Biochemist: One histidine stands out on our target, Schistosoma pseudouridine-5'-monophosphatase. It sits in a strand near the N-terminus, and a 74-residue minibinder is modelled alongside it.

The target is: MIEITHVIFDVDGLILDTESIYTEFTSNFLSEYNLQFDYNIKKLMMGRKPHEAGEILVKHYNLPLSASEFIQRQSKYITPKRWESVQCLPGAEKLILHLASHNIPMALATGCCSYELDQKMRSHQVIMTKVSHSVCSGDDPTVSM

The starting binder is: SDDDDEVEELDEPIPEEFIELGDNIYVLQLRFRGNNFAVVIPKAKVEQLDYIPVTFFDKDGEILKKADVPKPKQ

The predicted pose of the binder on its target:
Amino acid sequence: MIEITHVIFDVDGLILDTESIYTEFTSNFLSEYNLQFDYNIKKLMMGRKPHEAGEILVKHYNLPLSASEFIQRQSKYITPKRWESVQCLPGAEKLILHLASHNIPMALATGCCSYELDQKMRSHQVIMTKVSHSVCSGDDPTVSM
Amino acid sequence: SDDDDEVEELDEPIPEEFIELGDNIYVLQLRFRGNNFAVVIPKAKVEQLDYIPVTFFDKDGEILKKADVPKPKQ
């Protein structure tokens, strides 16, 4: 019987529905080229590193920019206010509150920097009161991806 | 972690289980320095990795250990 003493959560795609915000950006971006974001391409991009996902998009649609340029545009387009609107994925908050009720220490791990994490979690401070700390790979990763 | 000739088996995180919960989540259970951890990770992210990088910090924010945890076969 294994007793868990600590729980560490990834943030993007586990606690927060950040994929919806990235999809919104990509759809708007492609519309400038009179293109629609194909579901099959979206599926291929899901769960990949940002640069790899950008390569898939640029190659498939034969876009006149690099994956790095696509990512730079994404970073400038998605405003702090838009990140504040991100919703929790179903069950994430309930699970965290449940673990907190059992005094299990929790931490967040993310590939984004601390500034971006602060923006993403601003509307989810109930969760932030329950975790002991967070680690951003942009600063110094813990249990990082 | 140390990368010297000496085998440091006692100072590496030891993966205990890799559990699939529902359609979207993996839970990696590991043991490190007397503590049991559960790392909760999106399934899609794990499927893009060859190994799971883990960094442990002490109470002062200093790096204790960096390790690449192998994924168990499913």
């Amino acid at each position: 019987m294994i007793e868990i003493t600590h729980v560490i959560f990834d943030v993007d795609g586990l606690i927060l529905d950040t994929e919806s915000i990235y999809t919104e950006f990509t759809s708007n971006f492609l519309s400038e080229y009179n293109l629609q974001f194909d579901y099959n391409i979206k599926k291929l991009m899901m769960g990949r590193k940002p640069h790899e996902a950008g390569e898939i998009l640029v190659k498939h649609y034969n876009l006149p920019l690099s994956a790095s340029e696509f990512i730079q545009r994404q970073s400038k387009y998605i405003t702090p206010k838009r990140w504040e609107s991100v919703q929790c994925l179903p069950g994430a908050e309930k699970l965290i509150l449940h673990l907190a009720s059992h005094n299990i220490p929790m931490a967040l791990a993310t590939g984004c920097c601390s500034y971006e994490l602060d923006q993403k979690m601003r509307s989810h401070q109930v969760i932030m009161t329950k975790v002991s700390h967070s680690v951003c790979s942009g600063d110094d990763p813990t249990v990082s991806m | 972690s140390d990368d010297d000739d000496e085998v440091e088996e006692l100072d590496e995180p030891i993966p205990e289980e890799f559990i699939e919960l529902g359609d979207n989540i993996y839970v990696l259970q590991l043991r490190f320095r007397g503590n049991n951890f559960a790392v909760v990770i999106p399934k899609a992210k794990v499927e893009q990795l060859d190994y799971i990088p883990v960094t442990f910090f002490d109470k002062d924010g200093e790096i204790l250990k960096k390790a690449d945890v192998p994924k168990p076969k499913q």

Structural biologist: That is the target's H6. The binder's second strand pairs with the target's backbone from T5 to D10. All the structures and effects we discuss are computed predictions about the interface, not measurements.

Biochemist: Each candidate is compared with the template, the best design so far. What about E16Y/A38Y? The binder's E16, in helix 1, grazes the target's I2. A38, in strand 2, rests on I4 and forms backbone hydrogen bonds with H6 and I8.

Structural biologist: That candidate is expected to be a weaker binder, and it cannot be placed reliably. Tyrosine may crowd the paired strands, but either swap could be responsible.

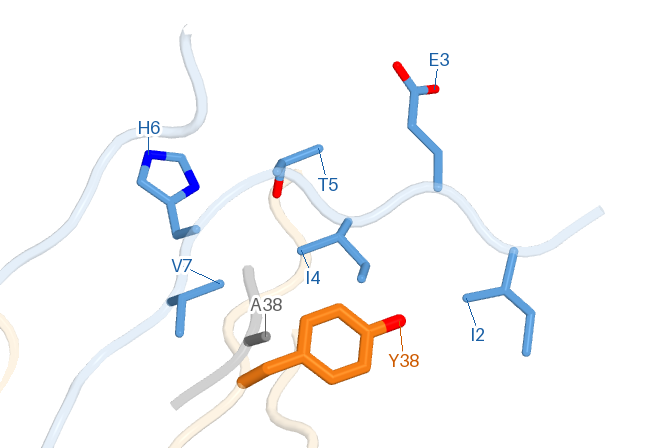
A38Y near target residues I2 through V7, with the old side chain gray, the new one orange and the target blue. Dashes in these pictures mark polar contacts in a single prediction; only those that persist from model to model count as bonds in the text.

Biochemist: And A38Q alone, at that same alanine against the target's I4?

Structural biologist: Again we expect a weaker binder, with an uncertain position. A long polar side chain probably suits this nonpolar spot poorly.

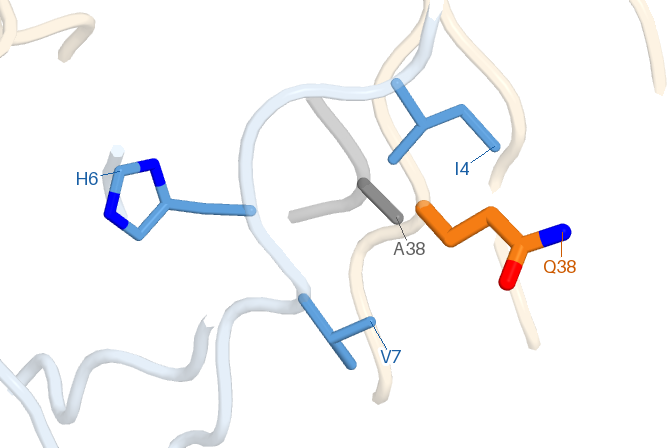
A38Q with the target's I4, H6 and V7.

Biochemist: The binder's K45, in helix 2, makes a salt bridge with the target's D10. What does K45Y do?

Structural biologist: It gives a predicted weaker binder with no dependable placement. Tyrosine has no positive charge to offer the aspartate, which may explain the loss.

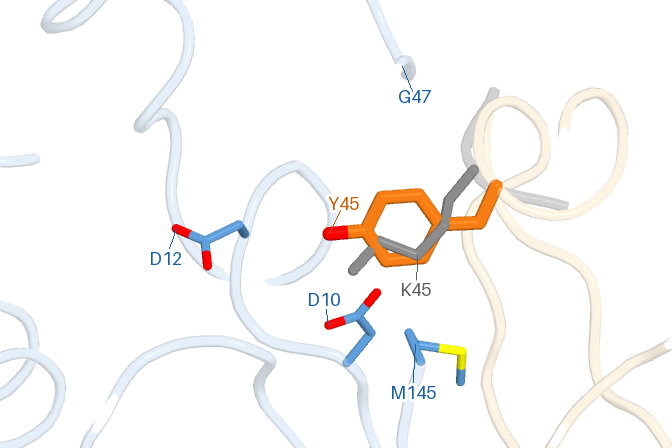
K45Y laid onto the earlier design's pose, near the target's D10, D12, G47 and M145.

Biochemist: How about A38G, removing the methyl group beside the target's I4?

Structural biologist: A weaker binder is expected, and its position is unresolved. Glycine can still make backbone hydrogen bonds, but it offers no side chain to pack and may loosen the strand.

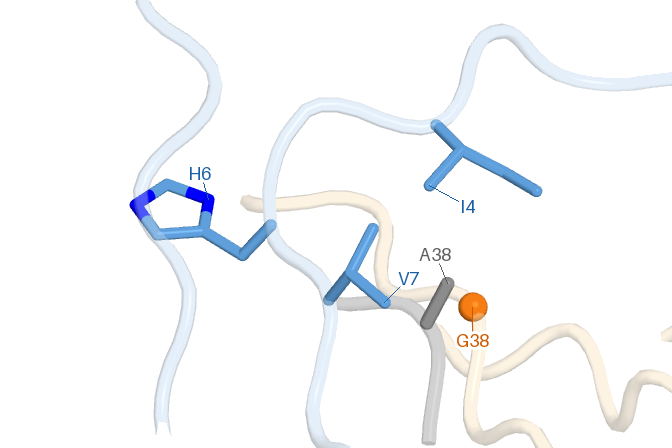
A38G with the target's I4, H6 and V7.

Biochemist: Then A38G/P42S? Besides that alanine, it replaces the proline in strand 2 that lies against the target's D10, G13 and L14.

Structural biologist: This too is expected to be a weaker binder, with no trustworthy arrangement. A38G already does that alone, so we learn little about P42S.

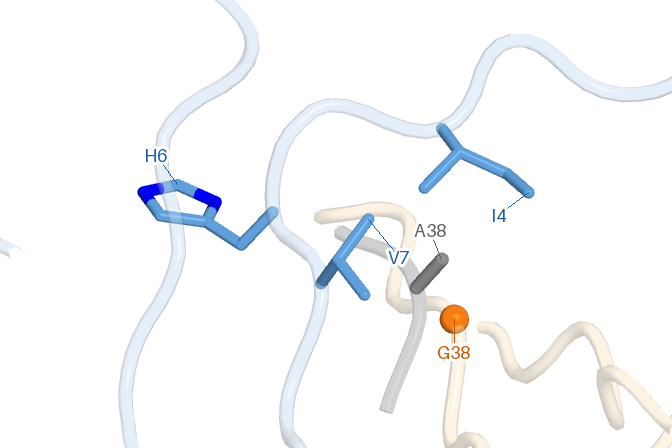
A38G from the paired swap, beside the target's I4, H6 and V7.

Biochemist: Consider V40A/F57L. The binder's V40 hydrogen-bonds through its backbone to the target's I8 and D10, and touches F9 and L14. F57, in strand 3, meets the target's V135.

Structural biologist: The prediction is a weaker binder that finds no clear position. Both swaps shrink hydrophobic side chains, plausibly leaving gaps, though their effects cannot be separated.

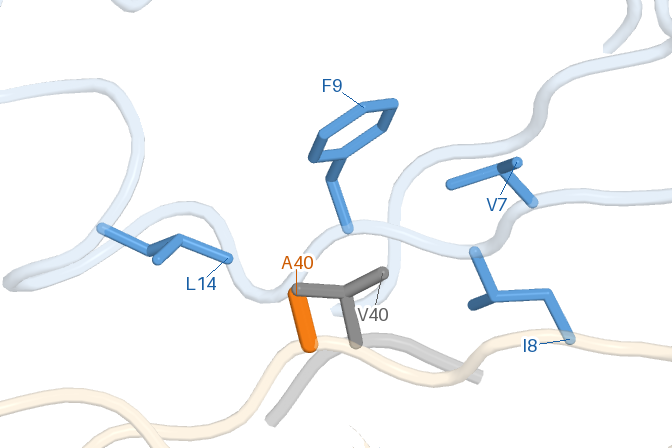
V40A among the target's V7, I8, F9 and L14.

Biochemist: What of T55S? That threonine in strand 3 touches the target's T142 and pairs with the backbone of V143.

Structural biologist: It is expected to be a weaker binder, also without a reliable placement. Serine keeps the hydroxyl but lacks the branching that favors a strand, which may matter here.

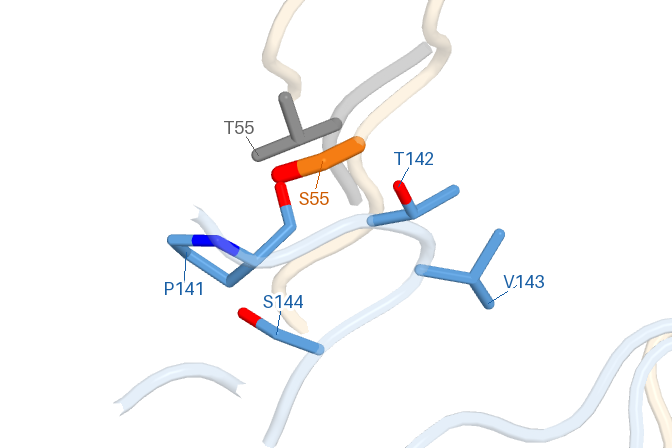
T55S laid onto the earlier design's pose, beside target residues P141 through S144.

Biochemist: And A38I, putting a branched hydrocarbon next to the target's I4?

Structural biologist: We expect a weaker binder, and the complex is ill-defined. Larger side chains and glycine all fare worse, so I infer that alanine fills a tight space while keeping the strand orderly. The starting design remains the template.

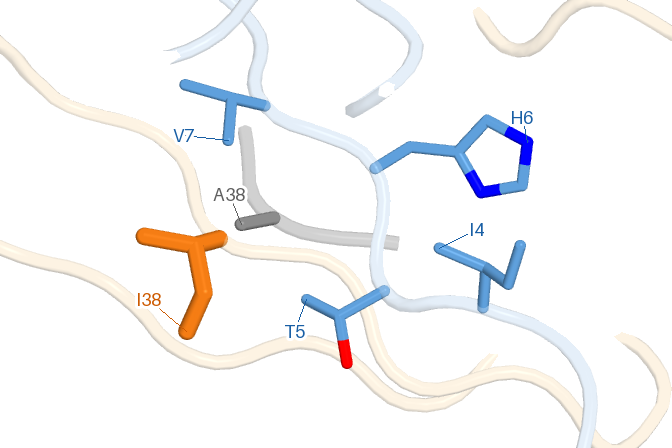
A38I beside target residues I4 through V7.

Biochemist: D58S changes a binder loop residue that has no consistent contact with the target. What happens?

Structural biologist: This candidate is expected to be a much stronger binder and becomes the template. S58 only brushes the target's S144, but the binder shifts. In helix 1, E17 reaches the target's H98 and F18 meets V7 and L95, while T55 leaves T142. Removing the charge may let the binder settle differently; the serine's own contact explains little.

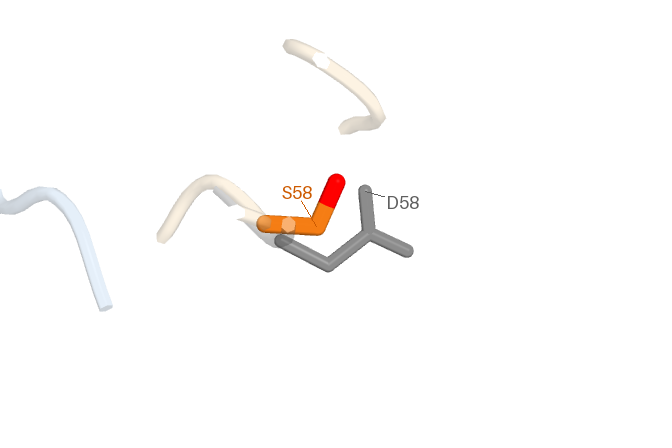
D58S with the old binder laid onto the new pose, and no target residue close enough to draw.

Biochemist: With S58 in place, what about F18N, at the phenylalanine touching the target's V7 and L95?

Structural biologist: A much weaker binder is predicted. N18 just skims the target's P90 and G91. The binder's E20 loses its salt bridge to K94, and L21 loses L95, although strand 2 gains contacts with E3, I4 and I8. A small polar residue probably cannot hold helix 1 against this hydrophobic patch.

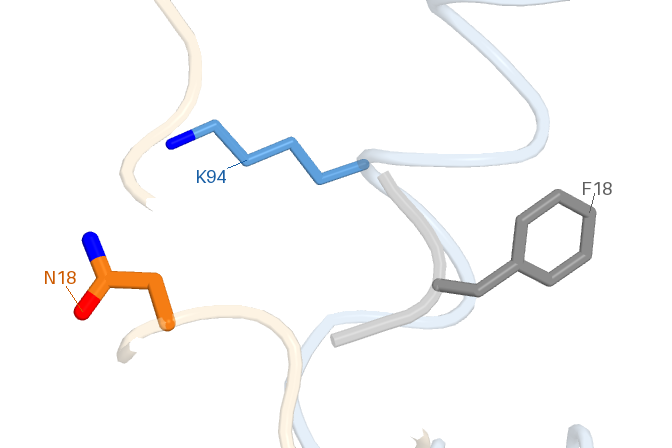
F18N with the old binder laid onto the new pose, near the target's K94.

Biochemist: Take Q29E/N36M. The binder's Q29, in strand 1, lightly touches the target's I4. N36, in strand 2, hydrogen-bonds to the backbone of E3 and, through its own backbone, to T5 and H6.

Structural biologist: That pair is expected to make a much weaker binder, with no credible placement. Methionine lacks asparagine's hydrogen-bonding amide, and glutamate brings charge near an isoleucine. Either could contribute.

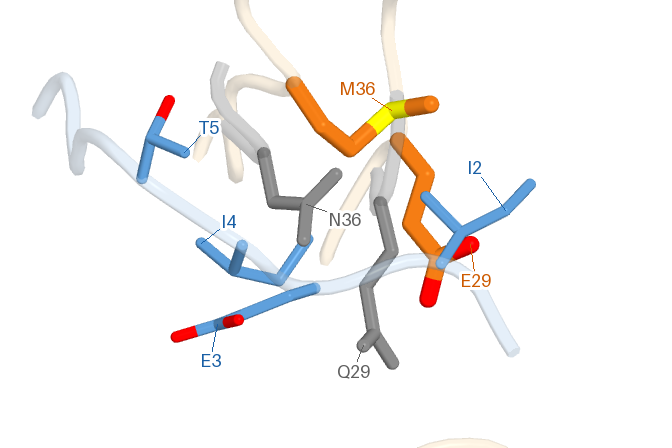
Q29E/N36M near the target's I2, E3, I4 and T5.

Biochemist: The binder's V54, in strand 3, rests against the target's V143. How does V54F fare?

Structural biologist: It comes out as a predicted weaker binder. F54 holds no lasting target contact, though the binder's F37 picks up I8. The ring may not fit where valine does.

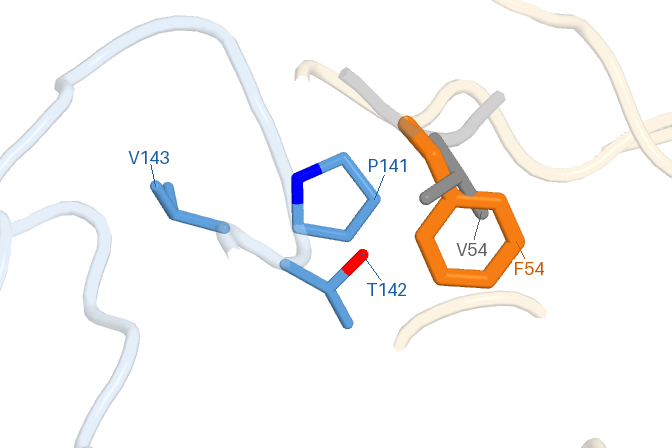
V54F beside the target's P141, T142 and V143.

Biochemist: And E20D? That glutamate in helix 1 lies against the target's K94 and forms a salt bridge with it.

Structural biologist: We expect a much weaker binder whose position is uncertain. The charge is unchanged, so reach may be the problem. Aspartate is one methylene shorter, and also less favorable in a helix.

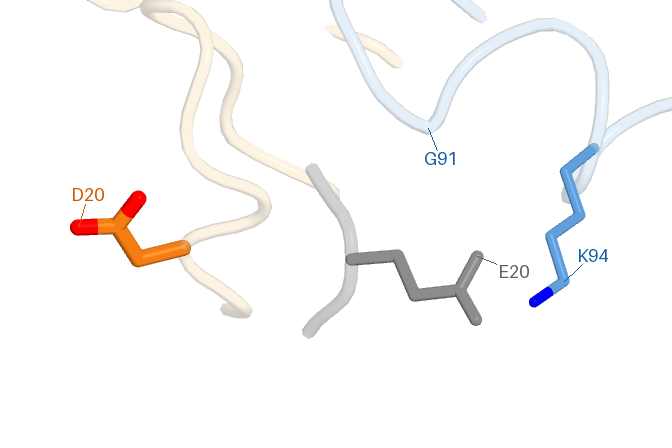
E20D laid onto the earlier design's pose, near the target's G91 and K94.

Biochemist: What about P53A, where strand 3 touches the target's D140?

Structural biologist: A weaker binder is expected. Alanine still touches D140, and the binder's Q48 gains hydrogen bonds to R48 and the backbone of K43. However, the binder's A38 loses V7 and I41 loses P141. Proline's rigidity may help position those other residues.

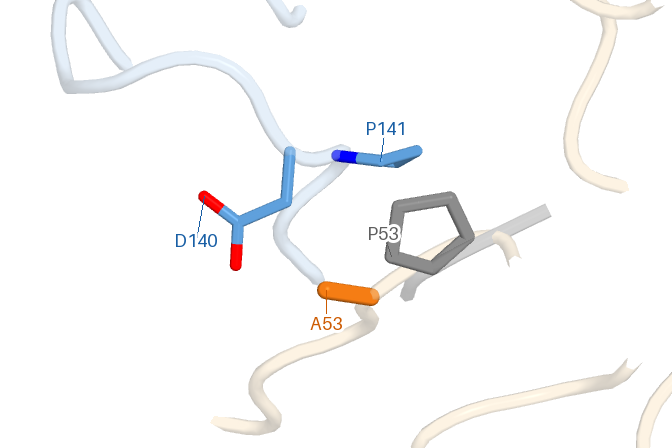
P53A with the target's D140 and P141.

Biochemist: F37Y adds a hydroxyl to a ring in strand 2 that contacts the target's H6, V143 and M145. What follows?

Structural biologist: It is expected to be a stronger binder, so the template now carries F37Y/D58S. Y37 keeps only H6, and the binder moves. Its N36 gains the target's I4, Q48 gains R48 and T55 gains V135, while E17 loses H98 and F18 loses V7 and L95. With no new hydrogen bond from the hydroxyl, the benefit may come from the repositioning.

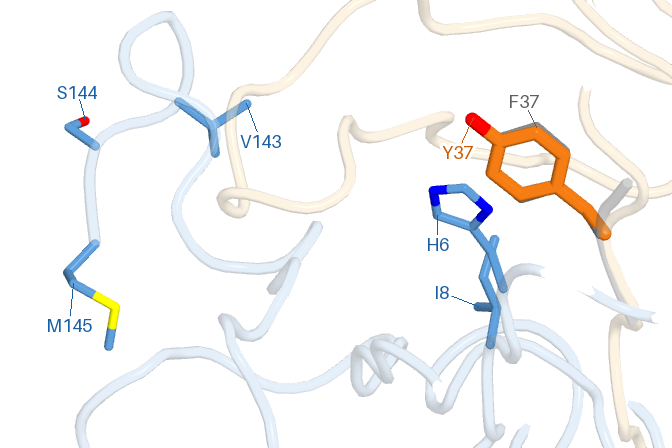
F37Y with the target's H6, I8, V143, S144 and M145.

Biochemist: Nearby in strand 2, N35 also touches the target's H6. What does N35K do?

Structural biologist: The prediction is a much weaker binder that cannot be positioned with confidence. Lysine is longer and charged, but the contacts offer no clear explanation.

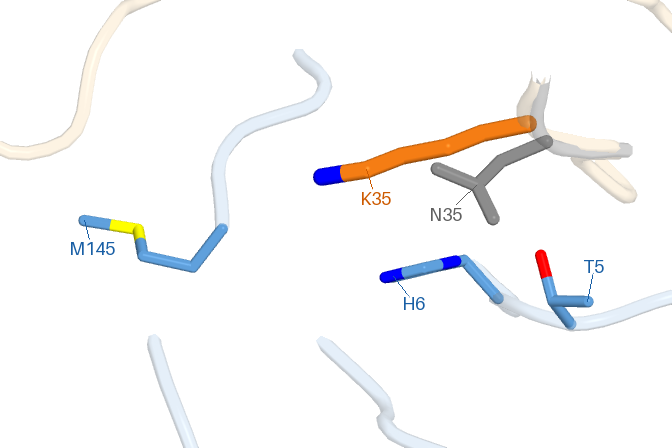
N35K near the target's T5, H6 and M145.

Biochemist: How about V39A/V40M? The binder's V39 touches the target's I8, and V40 pairs with I8 and D10 while resting on F9 and L14.

Structural biologist: Together they are expected to give a much weaker binder. A39 only grazes I8 and V143, whereas M40 keeps valine's contacts and adds L95. The binder shifts, bringing its L10 and E12 to the target's I2 and P15 to I4, but Q29 and N36 lose I4 and Q48 loses R48. Replacing both strand-favoring valines may unsettle the fit, though neither swap is isolated.

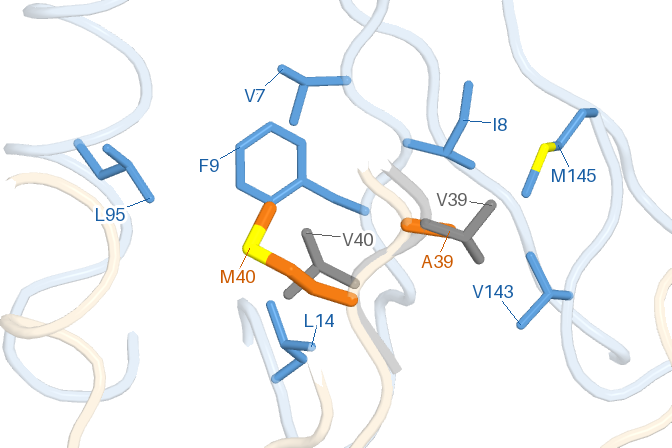
V39A/V40M among the target's V7, I8, F9, L14, L95, V143 and M145.

Biochemist: The binder's Q48, in helix 2, leans on the target's R48. And Q48V?

Structural biologist: Predicted binding is about the same, and the template keeps glutamine. Valine still touches R48; the binder's P53 gains M145 while K45 loses its packing against D10. The amide seems dispensable.

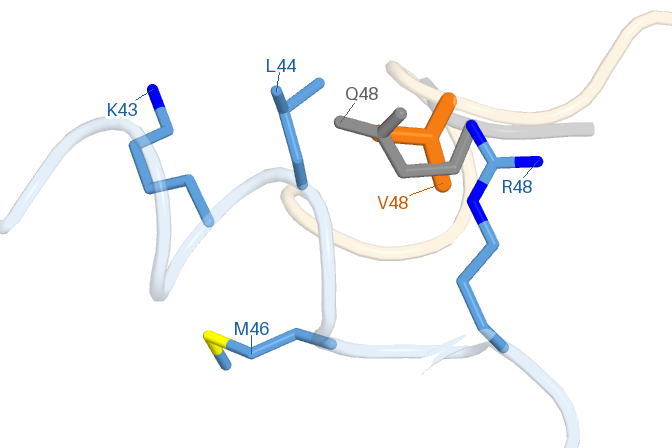
Q48V near the target's K43, L44, M46 and R48.

Biochemist: What about Y26R/N35K? The binder's Y26, in strand 1, has no persistent target contact, and N35 touches the target's H6.

Structural biologist: This candidate is expected to be a stronger binder, and both swaps are kept. R26 makes no steady contact either, and K35 stays against H6. The binder's E12 gains the target's I2, E17 gains L95 and F18 regains V7. Since N35K alone fares so poorly on the same template, R26 appears to change how the lysine is tolerated, perhaps indirectly. We have no result for Y26R alone.

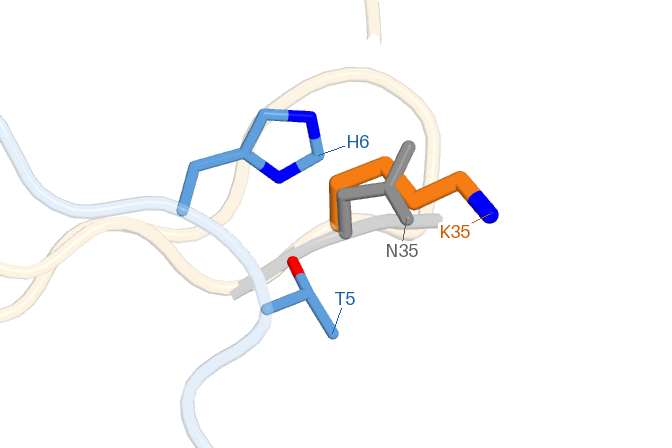
N35K from the paired swap, beside the target's T5 and H6.

Biochemist: Which design comes out best overall?

Structural biologist: The one carrying Y26R/N35K/F37Y/D58S. It is expected to be a much stronger binder than the start, and its interface is predicted with confidence.

Its sequence is: SDDDDEVEELDEPIPEEFIELGDNIRVLQLRFRGKNYAVVIPKAKVEQLDYIPVTFFSKDGEILKKADVPKPKQ

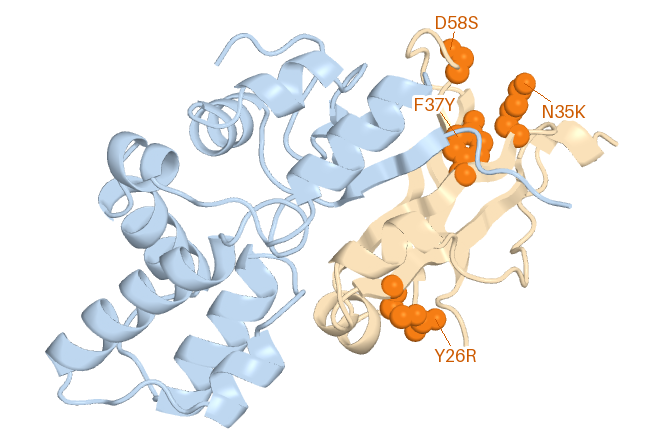
The whole final complex, with the target pale blue, the binder pale orange and side chains that differ from the start as orange spheres.

Biochemist: So what does this target want from a binder?

Structural biologist: The predictions favor a strand paired with the target's T5 through D10. On the binder, that means asparagine at 36 for hydrogen bonds, tyrosine at 37 against H6 and alanine at 38 beside I4. Valines at 39 and 40 cover I8, F9 and L14, though the evidence for them and for N36 comes from combined swaps.

Around that strand, they favor a hydrophobic F18 toward the target's V7 and L95, a full-length glutamate at 20 for K94, and a positive K45 for D10. In strand 3, P53, V54 and T55 fare better than the replacements tried, and F57 lies against a broad patch including the target's H6, I8 and P105 through A107. Serine is preferred to aspartate at 58, while 48 accepts glutamine or valine.

They argue against enlarging or removing the side chain at 38, putting a small polar residue at 18, shortening or neutralizing the salt-bridging side chains, and introducing K35 without R26.